# How a two-helix minibinder meets a viral histone-like protein

## The starting design and how it sits

The target is a viral histone-like protein from Bacteria; the sequence shown may be one domain of it.

Target sequence: MAVKKKAASKKVATRKAPAIASKQTKTQVIQHISDSTGLTRKDVSAVLGALGDLVQGHMRKRGSGEFQIPETGVKIRRVKKPARKARMGRNPATGEEIKIAAKPASTTVRVTALKSLKEAVKS

The binder is a 63-residue minibinder made of two helices joined by a short loop.

Starting design: MSEETRRTLESLEDAMLENATRAAQIALDGGSKEELEEALAQHALAAVMFKETERRVAEEENQ

Here is the predicted structure of the unmutated complex.
């Protein structure tokens, strides 16, 4: 790619955005991104690999537990849910005592759309 | 912006969130790097299509 040259802009939008009727393979996804951005498939693959390393590093136990995916307006977080004890409750409809099972502590993920993404959809 | 375009943006946002969630869950669970990269690839595709759609909306509104 010759980045030092002042090139006339090309209309990259000569194609309509395609409807995706079925899940694309990783190879097809890489090709689409390559076509859309002008990056080679090799470069697209390298970026995805690096991004994967970042997500793994932040999400593992010793990582920060959060990562904003650049340019997409999406943030991921690791969230701990505390344990809850088993207890007795009562079915209000029947008056029957019921056992409410304990819930162990767990760790899960939460993903949020950042303000820039939400505003784009609303506008 | 047309109703069809709004639905397209909403669908792409949903895909972005779903695939980011999948990628984060794979990373949390210690899943394979290949599965993680596949989820991120799908996230990135949806993001690219979202931006393409946004640009079209901006061009239509400037006419």
């Amino acid at each position: 790619m010759a980045v030092k040259k002042k090139a006339a802009s090309k209309k990259v939008a000569t194609r309509k955005a395609p409807a995706i009727a079925s899940k694309q393979t990783k190879t097809q996804v890489i090709q689409h991104i390559s076509d859309s951005t002008g990056l080679t498939r090799k470069d697209v693959s390298a970026v995805l690999g690096a991004l994967g390393d970042l997500v793994q590093g932040h999400m593992r136990k010793r990582g920060s537990g959060e990562f904003q995916i650049p340019e997409t307006g999406v943030k991921i977080r690791r969230v701990k849910k505390p344990a809850r004890k088993a207890r007795m409750g009562r079915n209000p409809a029947t008056g029957e005592e019921i056992k409410i099972a304990a819930k162990p502590a767990s760790t899960t993920v939460r993903v949020t759309a950042l303000k820039s993404l939400k505003e784009a959809v609303k506008s | 912006m047309s109703e069809e375009t709004r639905r397209t943006l909403e669908s792409l946002e949903d895909a972005m969130l779903e695939n980011a969630t999948r990628a984060a869950q794979i990373a949390l669970d210690g899943g394979s790097k290949e599965e993680l990269e596949e989820a991120l690839a799908q996230h990135a595709l949806a993001a690219v299509m979202f931006k393409e759609t946004e640009r079209r909306v901006a061009e239509e509104e400037n006419q």

The structures and the binding outcomes in this document are all computed by a predictive model; none is measured.

In the modelled complex, the binder's helix 1 lies along target strands, where Leu17, Ala24 and Leu28 meet target residues such as Val74, Ile76, Val109 and Ala113. Helix 2 faces target helices: binder Leu40 sits against target Leu51 and Val55, and binder Lys33 pairs with target Asp53. Near the C-terminal end of the target, binder Phe50 rests on Leu117, Ala120 and Val121. The starting design is the first template, meaning the best design so far, and each trial is compared with the template of its moment.

## Along both helices

What happens when helix 2 takes Glu34Asp/Met49Thr?

Prediction: this pair of substitutions leaves predicted affinity about level, and the template stays. Binder Glu34 has no steady target contact, and Asp34 only grazes target Lys26. Residue 49 makes just a light touch on target His32, before and after. Both positions probably sit too far out for these changes to matter much.

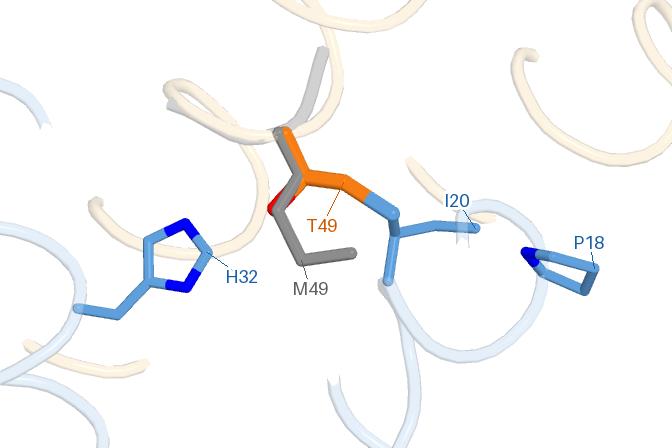
Close-up of Met49Thr, with the old side chain gray, the new one orange, and target residues Pro18, Ile20 and His32 blue. Each close-up shows one of several predicted models, with close polar atoms joined by dashes; the text counts only contacts that most of the models share.

What do Leu17Met/Leu28Phe on helix 1 and Lys51Val on helix 2 do together?

Prediction: the triple variant is expected to be a weaker binder, so the template stays. Binder Lys51 holds target Glu71 through a salt bridge and a hydrogen bond to its backbone; Val51 has no steady contact. Phe28 keeps target Arg78 and Thr107 but loses Thr108 and Val109. Met17 leaves target Val74 for Val111 and Thr112, keeping Ala113. Uncharged Val51 cannot replace the lysine's charge pairing, which may contribute, but the three effects are not separated.

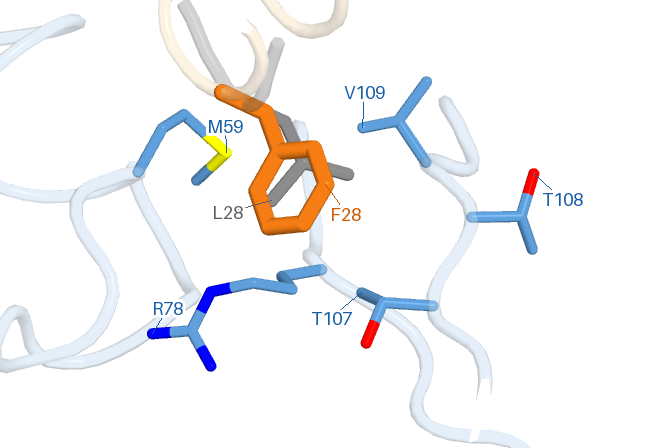
Close-up of Leu28Phe with target residues Met59, Arg78, Thr107, Thr108 and Val109.

How does the template respond to Thr8Glu/Glu13Met on helix 1 and Val48Ile on helix 2?

Prediction: predicted affinity is higher, and this variant becomes the new template. Binder residue 13 lies against target Leu117 and Val121 both before and after, but now with an apolar side chain in place of a charged one. Ile48 settles on target Ile33, which Val48 only brushes. Residue 8 has no steady contact either way. A better match of apolar surfaces may explain the gain, though the trial cannot divide the credit.

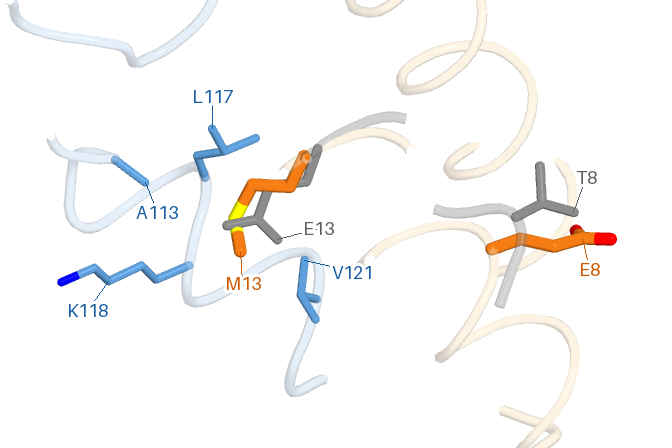
Close-up of Glu13Met and Thr8Glu with target residues Ala113, Leu117, Lys118 and Val121.

Can the template take Met1Lys, Leu17Ala and Leu45Thr at once?

Prediction: Met1Lys/Leu17Ala/Leu45Thr is expected to be a weaker binder, and the template stays. Ala17 loses target Val74 and Ala113, keeping only a faint touch on Val111. Thr45 holds on to target His32 but gives up Ile20 and Val29, while Lys1 mostly lets go of Ser123. Binder Met13 gains Ala113 and Lys118. The shorter side chain at 17 probably leaves apolar target surface less well covered, but its share of the loss is unknown.

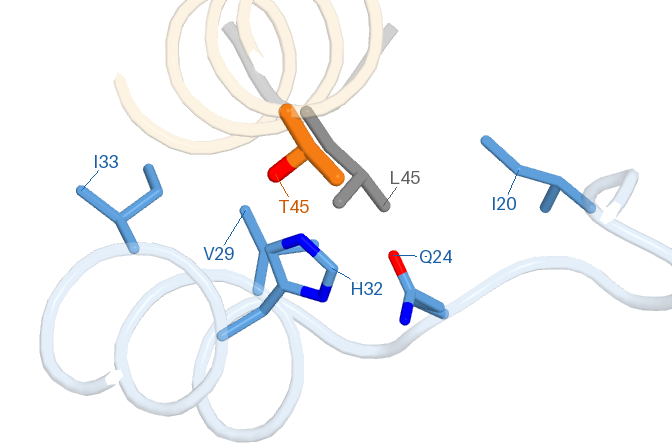
Close-up of Leu45Thr with target residues Ile20, Gln24, Val29, His32 and Ile33.

What does a single substitution, Gln42Arg on helix 2, change?

Prediction: predicted affinity is higher, and Arg42 enters the template. Both side chains hydrogen-bond to the backbone of target Gln24, but arginine also lies against target Val29. Two contacts elsewhere disappear: binder Ala20 with Val111, and binder Ala41 with Val29. The longer side chain likely helps by adding contact while keeping the hydrogen bond.

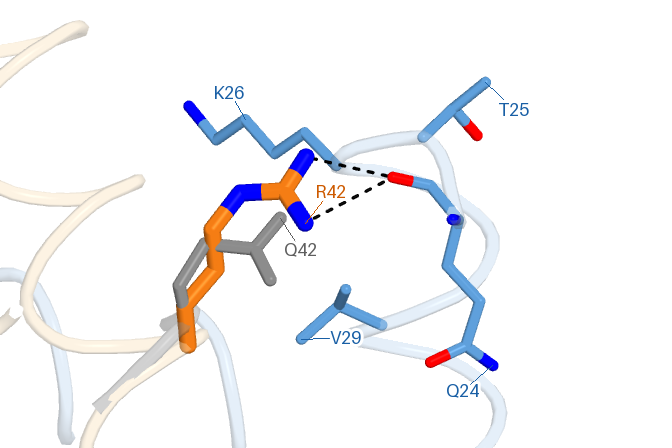
Close-up of Gln42Arg with target residues Gln24, Thr25, Lys26 and Val29.

## The helix 1 face and the Val121 patch

What follows from Met13Ile/Ala24Leu on helix 1 with Ala41Trp on helix 2?

Prediction: predicted affinity is far lower, and the template stays. In the template, Met13 meets target Leu117 and Val121, Ala24 meets Ile76 and Val109, and Ala41 meets Leu48. The model settles on no reliable placement for the variant, so its new contacts cannot be read. Added bulk at the two alanines may be hard to accommodate, but the culprit is not identified.

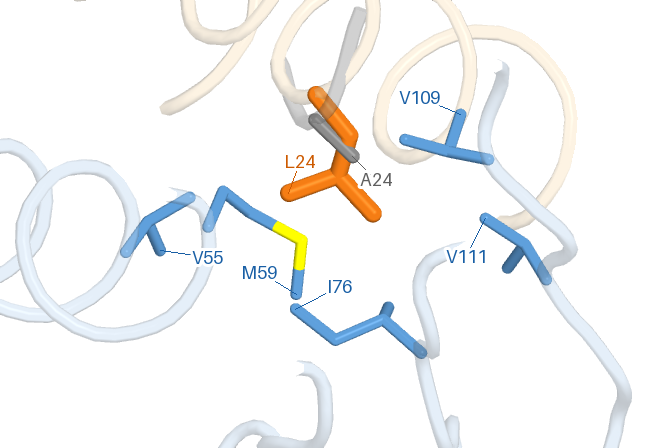
Close-up of Ala24Leu with target residues Val55, Met59, Ile76, Val109 and Val111.

How do Leu9Ile, Glu34Gln and Phe50Trp fare as a set?

Prediction: Leu9Ile/Glu34Gln/Phe50Trp is expected to be a weaker binder than the template, which stays. Ile9 only skims target Val121, where Leu9 rests firmly. Trp50 keeps Leu117 and Ala120 but loses Val121, and binder Glu10 lets go of Val121 too. Residue 34 grazes target Lys26 in both versions. Poorer apolar coverage of Val121 is a reasonable explanation for the combined loss.

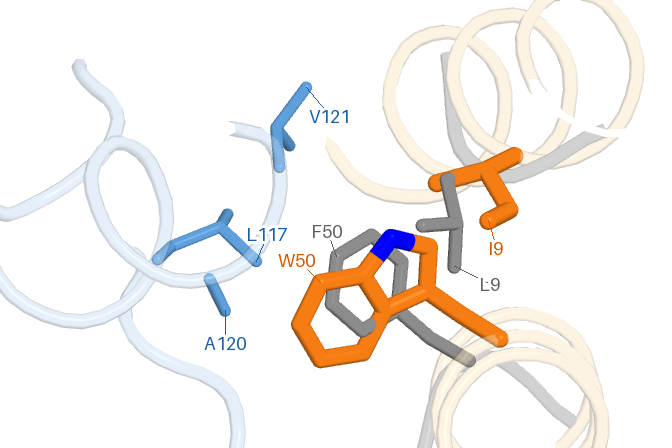
Close-up of Phe50Trp and Leu9Ile with target residues Leu117, Ala120 and Val121.

Is the full leucine needed at helix 2 position 45, or will Leu45Ala do?

Prediction: this substitution leaves predicted affinity essentially unchanged, and the template stays. Leu45 touches target Val29, His32 and Ile33; Ala45 keeps only Ile33. Binder Met49, however, now rests on His32. That neighbour may partly make up for the smaller side chain.

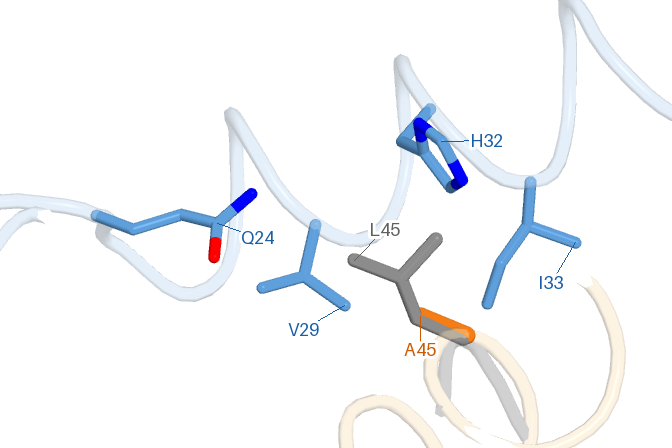
Close-up of Leu45Ala with target residues Gln24, Val29, His32 and Ile33.

What does Leu17Tyr on helix 1 do alongside Leu40Ile/His43Asn on helix 2?

Prediction: the variant is expected to be a far weaker binder, and the template stays. Tyr17 gains Val111, Thr112 and a hydrogen bond to the backbone of Ala113, but leaves target Val74. Asn43 keeps Thr72 while losing Ile69, Val74 and the hydrogen bond to Thr72. Ile40 still meets Leu51 and Val55. Small, polar Asn43 is probably a poor match for the apolar residues it abandons, though the three changes remain entangled.

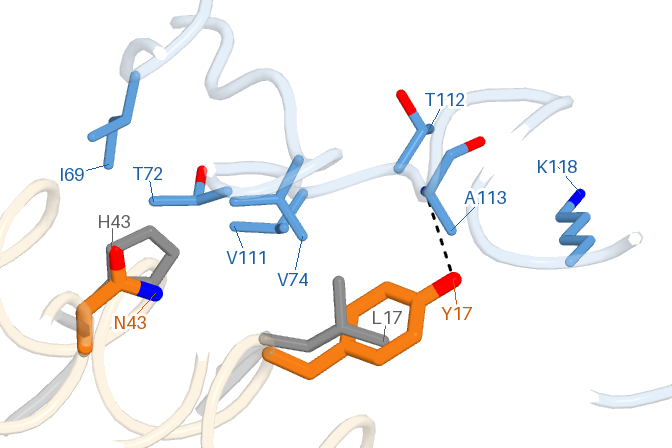
Close-up of Leu17Tyr and His43Asn with target residues Ile69, Thr72, Val74, Val111, Thr112, Ala113 and Lys118.

Do Arg6Lys/Leu17Trp on helix 1 and Lys51Arg on helix 2 suit the same surface?

Prediction: predicted affinity is lower, and the template stays. Arg6 hydrogen-bonds to the backbone of target Val121, whereas Lys6 finds no steady contact. Trp17 trades Val74 for Val111 and Thr112 while keeping Ala113. Arg51 keeps the hydrogen bond to the Glu71 backbone and adds packing and a salt bridge. That extra charge pairing evidently does not offset the rest, and the lost Arg6 hydrogen bond may be part of the cost.

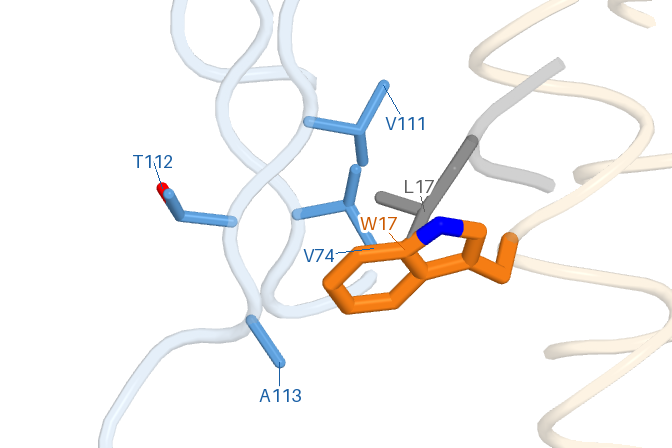
Close-up of Leu17Trp with target residues Val74, Val111, Thr112 and Ala113.

## The Leu51 and Val55 patch

What becomes of the template with Met1Leu near the start and Glu38Gln/Leu40Met on helix 2?

Prediction: this trio is expected to be a far weaker binder, and the template stays. Met40 keeps target Val55 and reaches Ile69 but loses Leu51. Gln38 only lightly touches Gln24, Thr25 and Lys26, where Glu38 lies firmly against Lys26. Leu1 still rests on Ser123. Removing a negative charge beside a target lysine may hurt, but the contacts do not fully explain so large a drop.

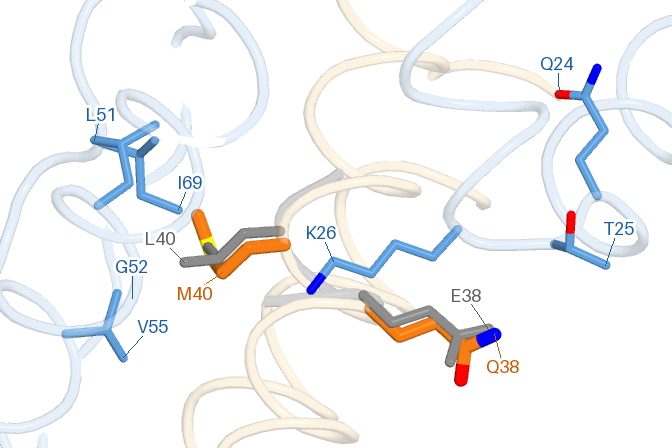
Close-up of Leu40Met and Glu38Gln with target residues Gln24, Thr25, Lys26, Leu51, Gly52, Val55 and Ile69.

Does a larger residue at 40 work when Lys33 changes too, as in Lys33Ser/Leu40Tyr?

Prediction: predicted affinity is lower, and the template stays. Tyr40 keeps Leu51 and Val55 and adds Leu48 and Ile69. Ser33, though, loses the salt bridge with target Asp53 and the contacts with Gly49 and Gly52, leaving a slight touch on Gln56. The missing charge pair is a plausible cause, although Tyr40 may also fit less well than its contacts suggest.

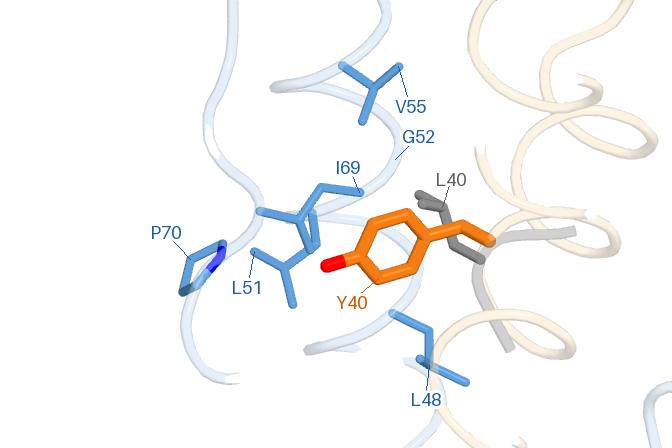
Close-up of Leu40Tyr with target residues Leu48, Leu51, Gly52, Val55, Ile69 and Pro70.

What does Leu40Ile do on its own?

Prediction: the single substitution is expected to give a weaker binder, and the template stays. Ile40 keeps target Leu51 and gains Leu48, but loses Val55. Leucine and isoleucine are equally large and equally apolar, so the difference probably lies in side-chain shape.

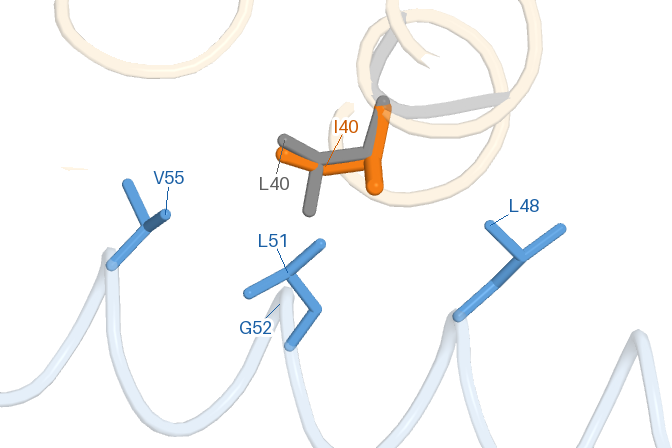
Close-up of Leu40Ile with target residues Leu48, Leu51, Gly52 and Val55.

## The rim and the ends of the helices

How much does side-chain length matter in Glu37Asp on helix 2?

Prediction: predicted affinity holds about steady, and the template stays. Glu37 rests on target Gly49, while the shorter Asp37 only skims Leu48, Gly49 and Gly52. Nearby, binder Lys33 now packs against Asp53 and binder Met49 against Ile20. The negative charge is unchanged, and the lost contact seems to be worth little.

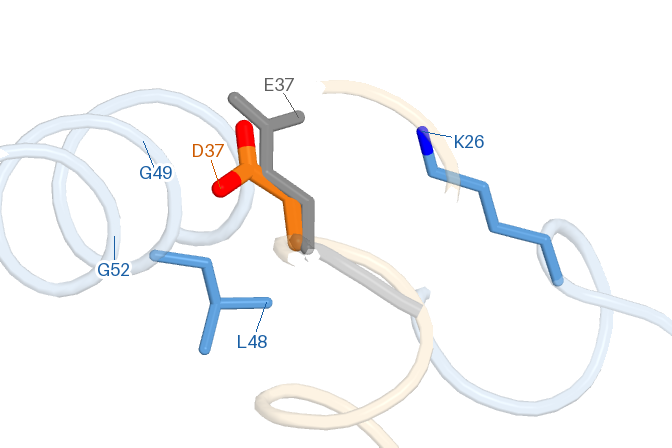
Close-up of Glu37Asp with target residues Lys26, Leu48, Gly49 and Gly52.

Can methionine stand in for leucine on helix 1, as in Leu9Met?

Prediction: the substitution makes no clear difference to predicted affinity, and the template stays. Leu9 lies on target Val121; Met9 lies on neighbouring Ala120 instead. Both side chains are apolar and of similar size, which may be why the exchange is tolerated.

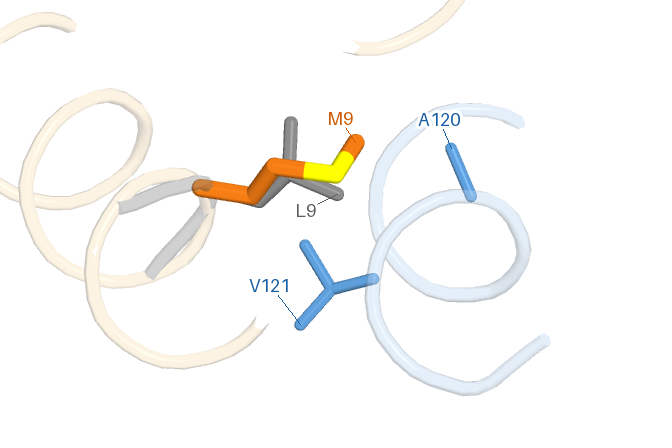
Close-up of Leu9Met with target residues Ala120 and Val121.

What if the lysine at helix 2 position 51 becomes aromatic, through Lys51Tyr?

Prediction: the variant is expected to bind about as well as the template, which stays. Lys51 hydrogen-bonds to the backbone of target Glu71. Tyr51 does the same to the backbone of Thr72 and also packs on that residue, while binder Ala20 gains Val111. One hydrogen bond probably stands in for the other.

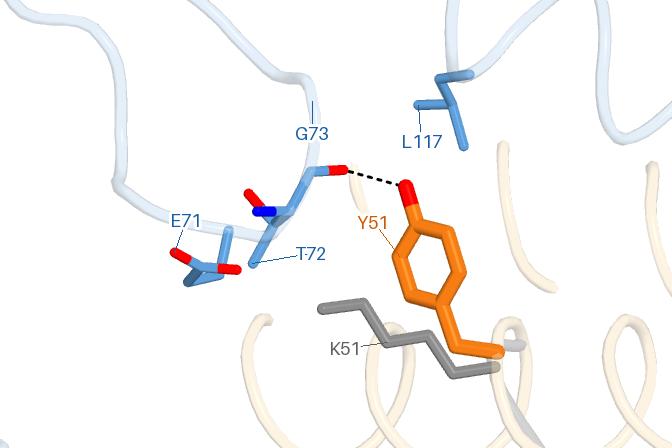
Close-up of Lys51Tyr with target residues Glu71, Thr72, Gly73 and Leu117.

What does the template make of His43Phe/Glu54Arg, both on helix 2?

Prediction: predicted affinity is higher, and the pair enters the template. Phe43 keeps target Ile69, Thr72 and Val74 but gives up the histidine's hydrogen bond to Thr72. Arg54 still packs on Ala120 and adds hydrogen bonds to the backbone of Ala120 and Ser123. Binder Ala47 loses Thr72. A more apolar ring at 43 and new hydrogen bonds at 54 may both help; their shares are unknown.

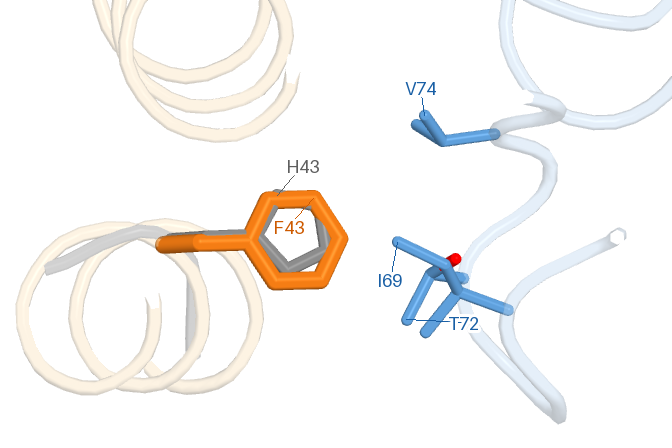
Close-up of His43Phe with target residues Ile69, Thr72 and Val74.

How does Leu9Asp on helix 1 combine with Leu40Met on helix 2?

Prediction: the double variant is expected to be a far weaker binder, and the template stays. Asp9 barely reaches Ala120 and Val121, and Met40 keeps Leu51 but loses Val55. Binder Met16 also loses Leu117, and Arg54 its hydrogen bond to the Ser123 backbone. New salt bridges, Glu37 with target Lys26 and Lys51 with target Glu71, do not rescue it. A charged residue against the apolar Val121 patch is a likely part of the problem.

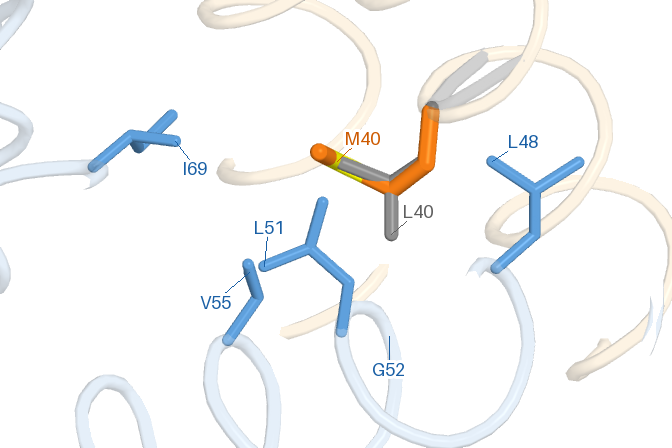
Close-up of Leu40Met with target residues Leu48, Leu51, Gly52, Val55 and Ile69.

## The best design

The best design is the template carrying Thr8Glu, Glu13Met, Gln42Arg, His43Phe, Val48Ile and Glu54Arg. Its predicted affinity is far higher than that of the starting design.

Final design: MSEETRRELESLMDAMLENATRAAQIALDGGSKEELEEALARFALAAIMFKETRRRVAEEENQ

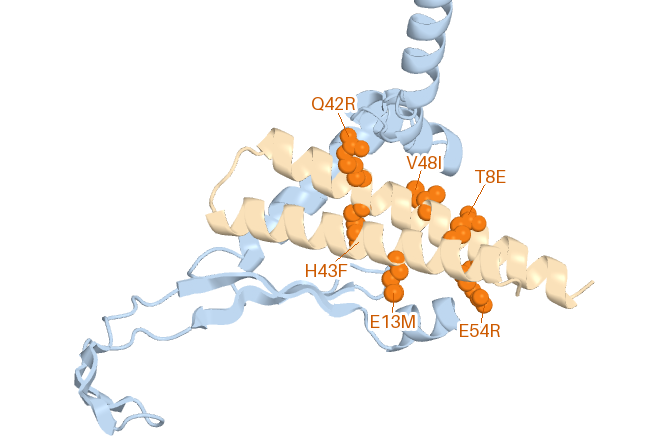
The whole final complex, with the target pale blue, the binder pale orange, and the side chains that differ from the start shown as orange spheres.

## What this target wants from a binder

The predictions favor apolar side chains where the helices cross the target's apolar patches. Leucine at 40, over target Leu51 and Val55, has the clearest support: isoleucine alone weakens the prediction, and methionine and tyrosine appear only in weaker combinations. Leucine at 17 also looks best kept, since Met, Ala, Tyr and Trp all occur in losing sets, though never alone. Around Val121, methionine at 13 and phenylalanine at 50 look suitable, and position 9 accepts leucine or methionine; aspartate there is best avoided. Phenylalanine at 43 suits Ile69 and Val74, with its credit shared.

Polar side chains earn their place at the rim. Arginine at 42 is supported on its own, and arginine at 54 as part of a pair. Arg6, and Lys33 facing Asp53, seem worth keeping, though their losses were never tested alone. Position 51 accepts lysine or tyrosine, each with a backbone hydrogen bond.

Positions 37 and 45 tolerate trimming to aspartate and alanine. Extra bulk at Ala24 and Ala41 calls for caution, because the combination containing it loses its predicted placement. More contacts alone do not promise a stronger predicted binder.